# Substitutions in a minibinder against a Streptomyces DUF4982 domain-containing protein

The starting design is a 63-residue minibinder that lays its third strand alongside a strand of its target, a DUF4982 domain-containing protein from Streptomyces. All structures here are modeled, so read every effect on binding as a prediction rather than a measurement.

Target sequence: MTVHVYTPGDSVRLLLNGRELPAATGTPERAMATFTVPYEPGELTATAGRNGEEIGRKTLATVGAPAAPRLVSDVDHLTTGRDDLAHVLVEVTDSHGHIVPDATLKVTFEIHGAGDLAAVGNGNPHNVDSFRQPRRHTWHGRALAVLRPAKRPGRLTLTAKAAGLRPASLTLPVGRA

Starting design: MRTFLDIDDAEGYIDNNPDAIVRIEFGADAALDAVDEEAARRFPGRRYQIIYLDDRLYLELRR

A model of the two together, with the target as the first chain:
């Protein structure tokens, strides 16, 4: 991951979990330095300096590399009926379950059981446009699936997959209206 | 949230604590489809999610 650090000073240091990272171009020139930051959970600390003195410091939490999706439904169950929908947000997480908000990945959905996939999107309500195309790129580490129950009770399972990631599934019960 | 290594223990806990959120850890060789089949059999009518954490498969159950 490439990170640009802007500074009012004449120097910048970037530390990940206490380990100093080298700048891509040596010393900073004219208020900006560029760093390559590995995907490691922890703390990313930037310090700005002037004439050998620290003049600023900021710390951000970091996350690991994308490892798996996680599914977040707006409901705990569905009932048989055409207007009873579940909206399932797909979050991309690292191996420890931390959300990776800058991941851009194609998410493929598979659906099984008492229902179908009514729509897919990228978490933007205006981009819920085709239920015939179960693939969706994530935007800022998320995607949206809209589930519609069958007319019969049962269970409805949504599986999310992406290249290079472990799969995840969410199962919702479908009861009679 | 309480994590169990044994699905029988988790089932017994849920029977006595129906509103609990529980997580069941499976071994590194567990398959998602196999865990889903077991979850459907043991916890019919419940919402659940199957996820990976640290290369281990977990079954998470909530009401």
């Amino acid at each position: 991951m490439t990170v640009h650090v802007y500074t009012p000073g004449d120097s910048v240091r970037l530390l990940l979990n206490g380990r100093e990272l080298p700048a891509a171009t040596g010393t900073p020139e004219r208020a900006m330095a560029t760093f390559t930051v590995p995907y490691e959970p922890g703390e990313l600390t930037a310090t700005a300096g002037r004439n050998g003195e620290e003049i600023g410091r900021k710390t951000l939490a970091t996350v690991g590399a994308p490892a798996a999706p996680r599914l977040v439904s707006d409901v705990d169950h569905l009932t048989t009926g055409r207007d009873d929908l579940a909206h399932v947000l797909v979050e991309v997480t690292d191996s420890h379950g931390h959300i990776v908000p800058d991941a851009t990945l194609k998410v493929t959905f598979e659906i099984h059981g008492a229902g179908d996939l009514a729509a897919v999107g990228n978490g933007n309500p205006h981009n819920v446009d085709s239920f015939r195309q179960p693939r969706r790129h994530t935007w800022h580490g998320r995607a949206l699936a809209v589930l519609r129950p069958a007319k019969r009770p049962g269970r409805l399972t949504l599986t999310a997959k992406a290249a290079g990631l472990r799969p995840a599934s969410l199962t919702l019960p479908v009861g009679r209206a | 949230m309480r994590t169990f290594l044994d699905i029988d223990d988790a089932e017994g806990y849920i029977d006595n604590n129906p509103d609990a959120i529980v997580r069941i850890e499976f071994g590194a060789d567990a398959a998602l489809d196999a865990v889903d089949e077991e979850a459907a059999r043991r916890f019919p009518g419940r919402r659940y999610q199957i996820i990976y954490l640290d290369d281990r498969l977990y079954l998470e159950l909530r009401r």

Binder Y48 and I50 pair backbone to backbone with target T171 and S169. Along the same binder strand, R47 forms a salt bridge with target D76, Q49 hydrogen-bonds to the backbone of target L71, and Y52 rests on target R166 and P167. In the following loop, binder D54 hydrogen-bonds to target S95 and H96, and binder D55 pairs with target R166.

From the binder's second helix, L32 meets target P167, while D36 and A40 meet target R155. Target R70 has both a salt bridge to binder E60 and a like-charged neighbor in binder R23. This is the initial working design, which a variant replaces only by improving on it.

## Trial 1: R to H at 47, I to H at 50, E to Y at 60

If R47 and I50 both became H and E60 became Y, binding would be expected to weaken. The binder adopts a different pose, with H47 against target R142 and Y60 against target H87 and L144. The original salt bridges and backbone pairing at these positions disappear, though no single substitution can be blamed.

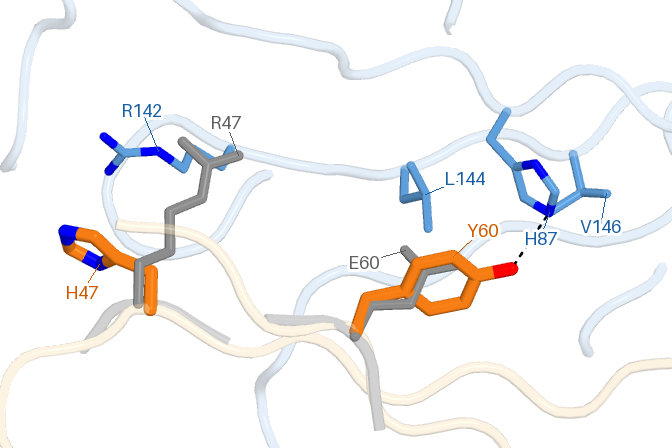
R to H at 47 and E to Y at 60, with the old binder laid onto the new pose: old side chains gray, new ones orange, and target H87, R142, L144 and V146 blue. Here and below, any dashes link polar atoms that lie close in one sampled model; a bond that most other predictions lack is treated as absent in the text.

## Trial 2: R to I at 23

R to I at position 23 gives a large predicted loss in affinity. Removing a positive charge near target R70 looks helpful on paper, yet the variant cannot be placed reliably. The contacts don't explain why.

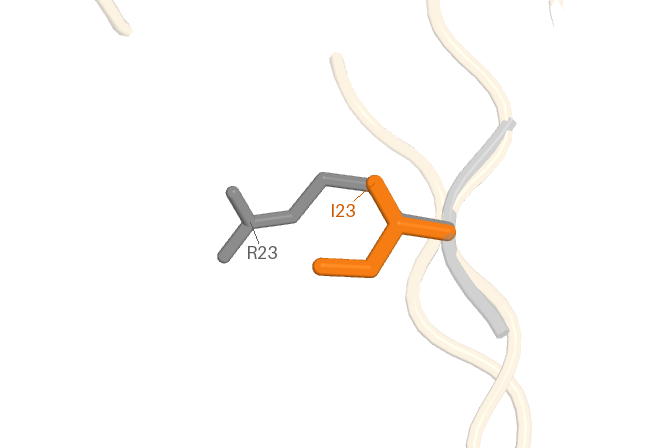
R to I at 23, overlaid on the earlier pose, with no target residue near enough to draw.

## Trial 3: Q to R at 49, Y to D at 52, L to A at 53

The variant with R49, D52 and A53 is predicted to bind far worse. No dependable pose emerges. These substitutions rework the stretch of strand facing target L71, P167 and H96, and their effects can't be separated.

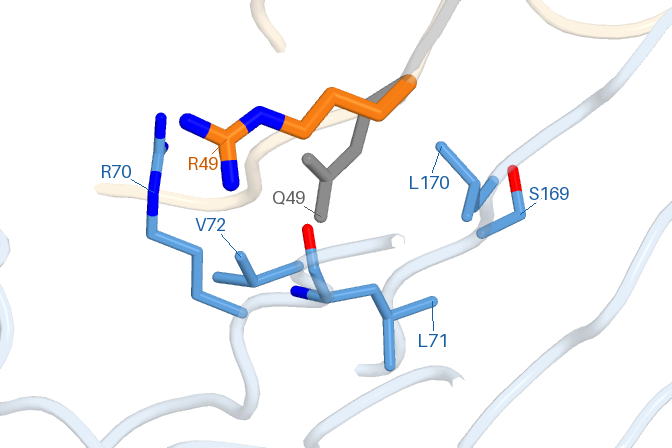
Q to R at 49, overlaid on the earlier pose beside target R70, L71 and L170.

## Trial 4: R to M at 47

Carrying R to M at position 47, the binder is expected to attach more firmly. It gives up the salt bridge to target D76 and a hydrogen bond to the backbone of V75, but still lies against D76 and L172 and now reaches L170. A flexible nonpolar side chain plausibly suits these target leucines better than a charged one. M47 joins the working design.

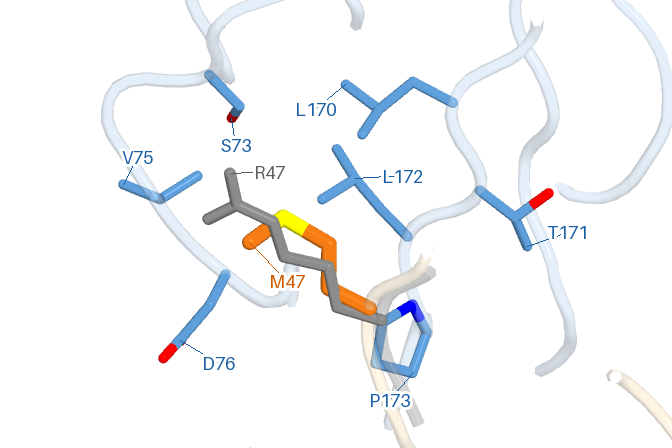
R to M at 47, with target V75, D76, L170 and L172.

## Trial 5: I to T at 50

If I were changed to T at position 50, binding would be expected to suffer. Threonine keeps the backbone pairing with target S169 and even adds hydrogen bonds to that residue. Polar groups must shed water to form such bonds, so these may not repay the loss of isoleucine's nonpolar bulk.

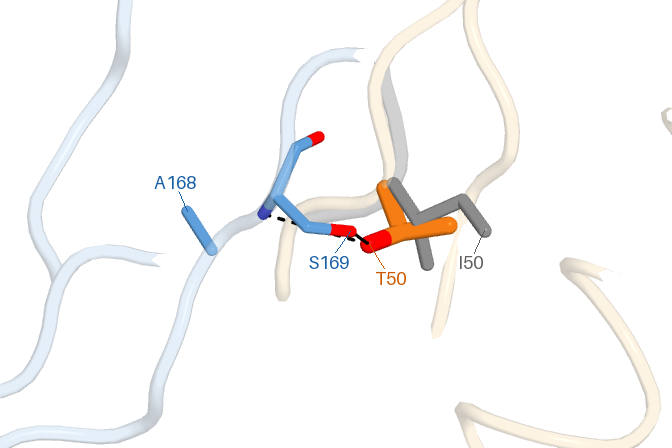
I to T at 50, with target A168 and S169.

## Trial 6: Q to W at 49

Q to W at position 49 brings a large computed loss in affinity. Glutamine fits against target L71 and L170 while bonding to the L71 backbone, whereas the variant finds no convincing placement. Tryptophan may simply be too bulky here.

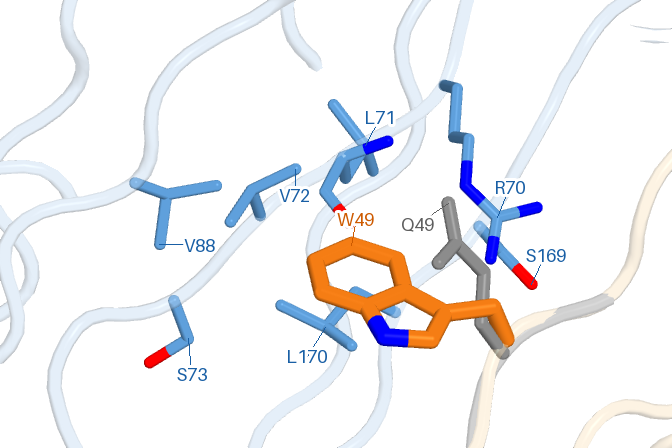
Q to W at 49, overlaid on the earlier pose among target L71, V72, V88 and L170.

## Trial 7: Q to N at 49

The variant with Q to N at position 49 is predicted to bind better. Asparagine preserves the hydrogen bond to the target L71 backbone without glutamine's packing against L71 and L170. The shorter amide may make that bond with less strain or less flexibility to lose. The working design now carries M47 and N49.

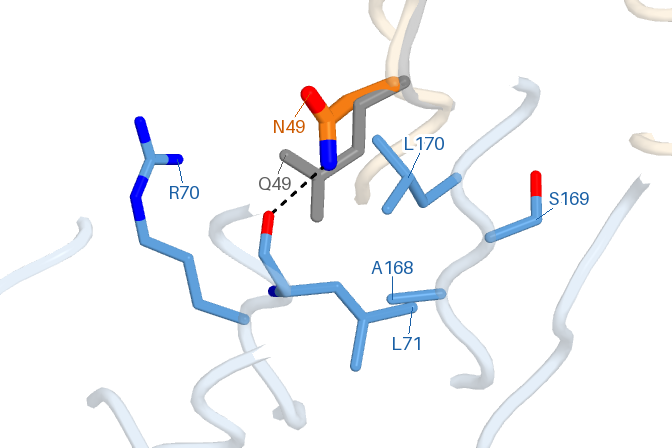
Q to N at 49, with target R70, L71 and L170.

## Trial 8: I to A at 50

With I to A at position 50, the binder is predicted to attach less firmly. Backbone pairing survives, but the helix contacts change: binder L32 gains target A168, and binder D36 trades its R155 salt bridge for a hydrogen bond to target S169. Together with threonine, this suggests that nonpolar bulk at 50 helps support the binding face.

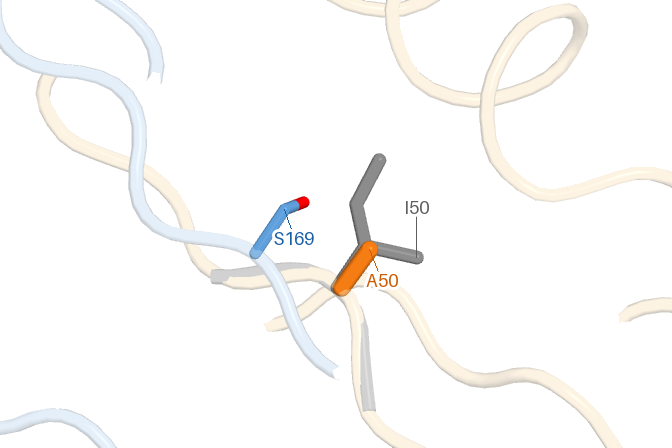
I to A at 50, with target S169.

## Trial 9: Y to L at 52, D to T at 55, R to W at 63

If L52, T55 and W63 were introduced together, modeled binding would be severely compromised. The pose becomes uncertain. Binder Y52 and D55 both engage target R166, while R63 only grazes target D76, so disruption around R166 is a reasonable but unproven cause.

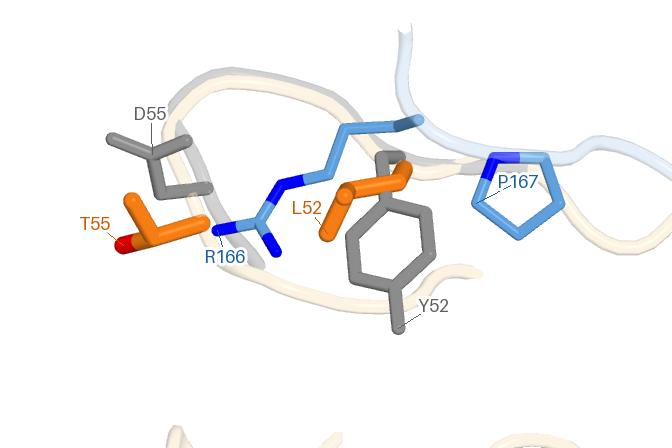
Y to L at 52 and D to T at 55, overlaid on the earlier pose beside target R166 and P167.

## Trial 10: I to L at 14, E to D at 25, I to F at 51

Combining L14, D25 and F51 gives a predicted gain in affinity. Positions 14 and 25 have no consistent target contact before or after. F51 brushes target P167 as well as A168, and binder L32 gains packing against A168. A subtle adjustment within the binder could be responsible, but the contacts single out no substitution. All three enter the working design.

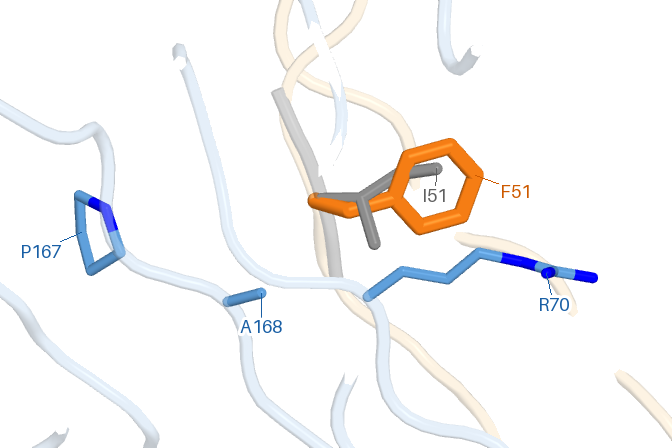
I to F at 51, with target R70, P167 and A168.

## Trial 11: A to L at 40, Y to F at 48, F to N at 51

The variant with L40, F48 and N51 is predicted to bind much worse. L40 still meets target R155, F48 still pairs with target T171, and N51 only skims target A168. However, R155 loses both its hydrogen bond from the tyrosine and its salt bridge to binder D36. Leaving that charge short of polar partners may be costly, although the substitutions aren't tested separately.

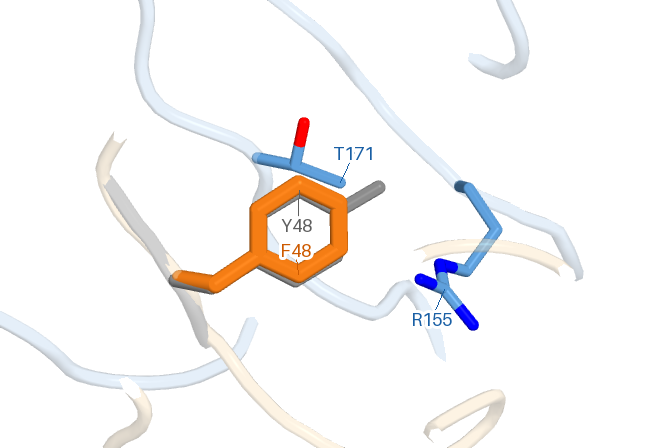
Y to F at 48, with target R155 and T171.

## Trial 12: L to F at 32

Carrying L to F at position 32, the binder is expected to attach about as firmly. The ring keeps target P167 and A168 and extends to S169, but the extra contact brings no clear benefit. L32 stays.

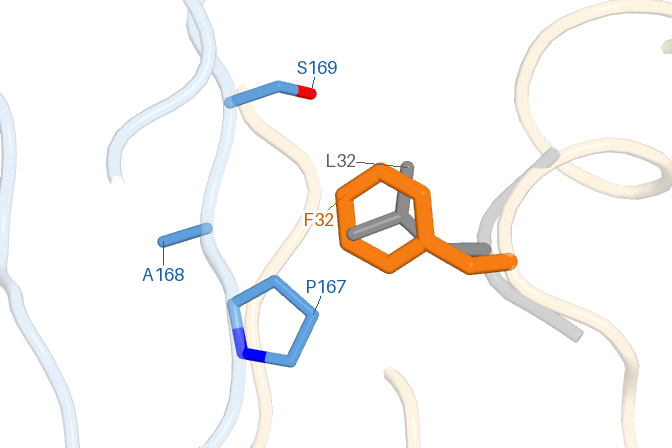
L to F at 32, with target P167, A168 and S169.

## Trial 13: Y to M at 52

If Y became M at position 52, predicted binding would be far weaker. Methionine retains target R166 but loses P167, the pose shifts, and binder D55 loses its salt bridge to R166. Tyrosine's flat ring may both cover the proline and hold the arginine in place for D55.

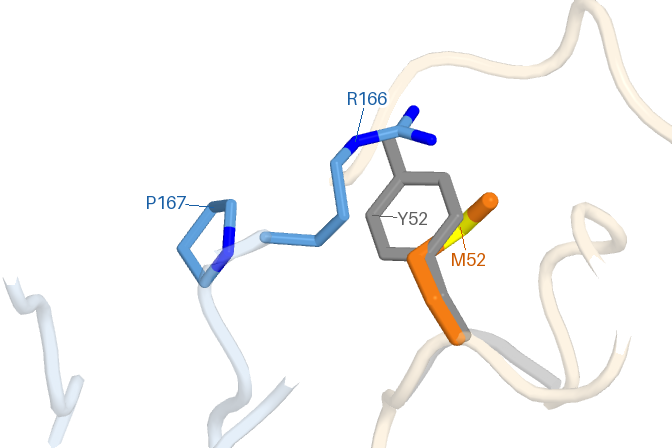
Y to M at 52, with target R166 and P167.

## Trial 14: D to N at 36

D to N at position 36 leaves computed affinity about unchanged. A hydrogen bond to target S169 replaces the salt bridge to target R155, and binder L32 also reaches S169. That salt bridge therefore looks replaceable, and its loss alone is unlikely to explain trials 8 and 11. The working design keeps D36.

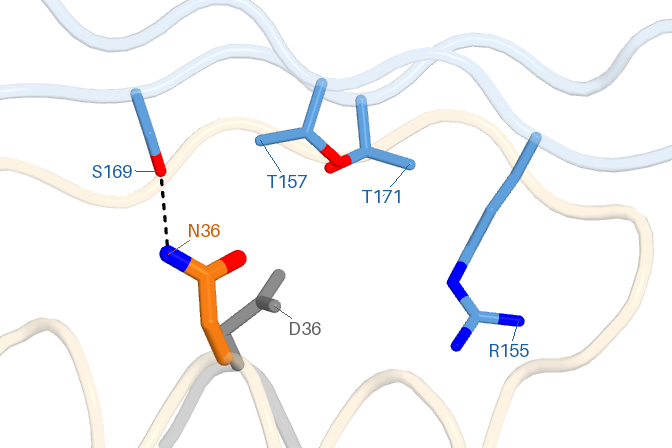
D to N at 36, with target R155, T157, S169 and T171.

## Trial 15: Y to D at 52

The variant with Y to D at position 52 is expected to bind far worse. Aspartate makes its own salt bridge to target R166, and binder L32 gains target S169. As with methionine, though, the P167 packing and binder D55's salt bridge both go. A complementary charge apparently cannot stand in for the ring.

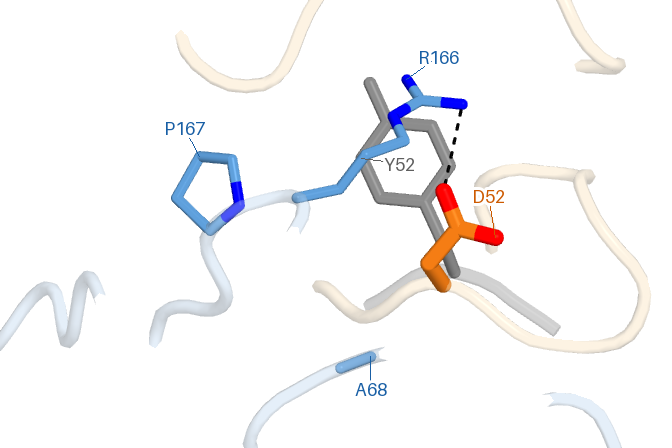
Y to D at 52, with target A68, R166 and P167.

## Trial 16: G to R at 12, M to A at 47, I to V at 50

With R12, A47 and V50, the binder is predicted to attach with similar firmness. R12 makes no lasting target contact, A47 loses target L170, and V50 maintains the backbone pairing. Binder R62 gains a salt bridge to target D76, perhaps compensating, while binder D36 switches from target R155 to T171. None of these substitutions is kept.

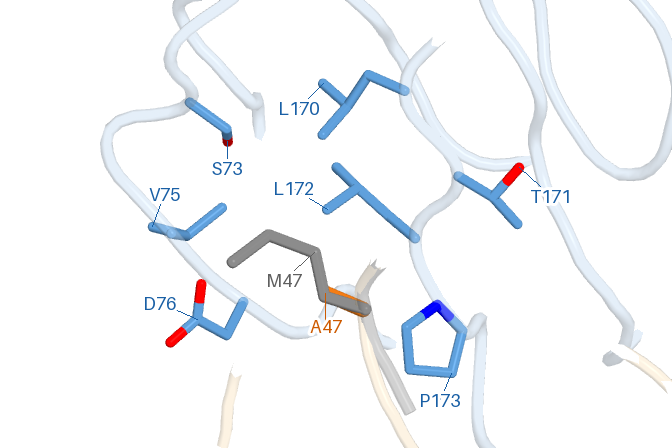
M to A at 47, with target D76, L170 and L172.

## Trial 17: N to A at 49, D to G at 55, L to V at 59

If A49, G55 and V59 were introduced, binding would be expected to fall sharply. No reliable pose remains. The variant lacks both the amide that bonds to target L71 and the carboxylate that pairs with target R166. Binder L59 has no regular target contact but could matter to the fold, so the cause is unresolved.

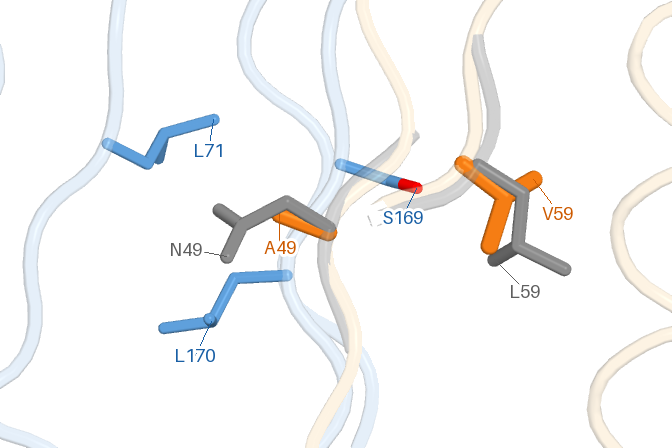
N to A at 49 and L to V at 59, overlaid on the earlier pose with target L71, S169 and L170.

## Trial 18: R to A at 46, M to A at 47, I to V at 50

Combining A46, A47 and V50 gives essentially no change in predicted affinity. Position 46 remains at the fringe of target T171 and P173. A47 keeps target D76 but loses both leucines, while binder R62 settles against D76. V50 still pairs with target S169 and, being branched and nonpolar, may preserve what threonine and alanine do not. The working design is unchanged.

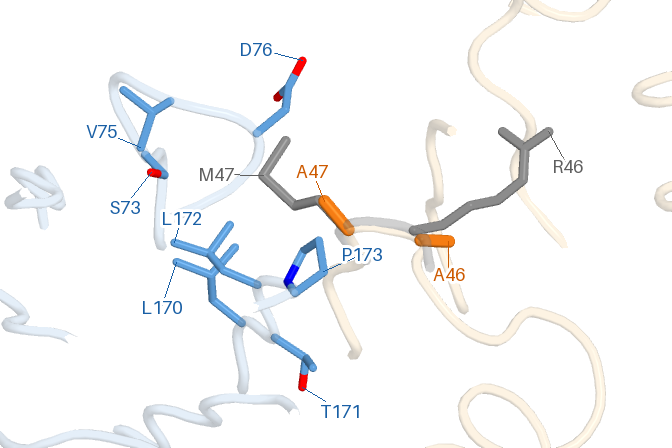
M to A at 47 and R to A at 46, with target D76, T171, L172 and P173.

## Trial 19: L to Q at 53

The variant with L to Q at position 53 is predicted to bind about equally well. Glutamine keeps target H96, adds G97 and hydrogen-bonds to R70. Target R70 also meets binder F51 but now lies near the like charge of binder R23, so gains and costs may cancel. L53 stays.

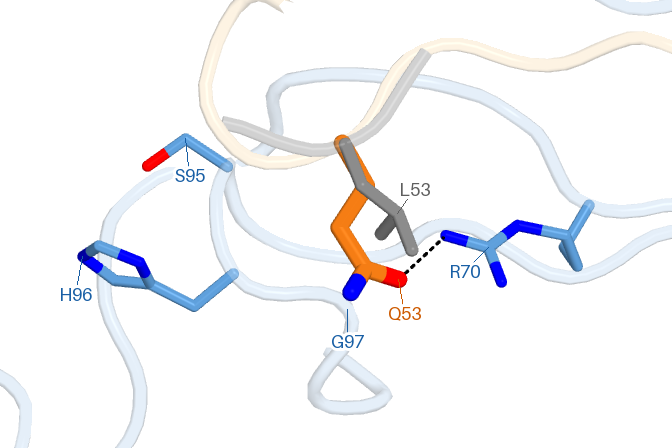
L to Q at 53, with target R70, S95, H96 and G97.

## The resulting design

The best design overall comes from trial 10. It carries I to L at 14, E to D at 25, R to M at 47, Q to N at 49 and I to F at 51. It is predicted to bind far better than the starting design, and its interface is modeled with confidence.

Final design: MRTFLDIDDAEGYLDNNPDAIVRIDFGADAALDAVDEEAARRFPGRMYNIFYLDDRLYLELRR

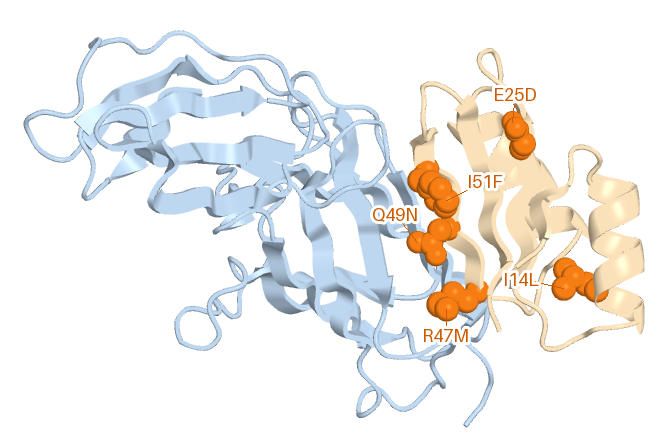
The whole final complex, with the target pale blue, the binder pale orange and side chains that differ from the start as orange spheres.

## What this target wants from a binder

The predictions favor a binder strand paired with target S169 and T171 through positions 50 and 48. At binder position 47, they prefer methionine to arginine beside target L170 and L172, though alanine is tolerated in combinations. Position 49 does best with a short amide reaching the target L71 backbone. Position 50 favors a branched nonpolar side chain, and 52 favors tyrosine over target R166 and P167, with binder D55 alongside.

They also support retaining binder R23 and, less directly, Y48 and D55, which change only alongside other residues. Binder L14, D25 and F51 are favored as a set, while positions 32, 36 and 53 each accept the alternative tried.

The choices to avoid, on these predictions, are tryptophan at 49, threonine or alanine at 50, isoleucine at 23 and loss of the ring at 52. An added hydrogen bond or salt bridge does not by itself improve modeled binding, so weigh it against whatever the old side chain supports.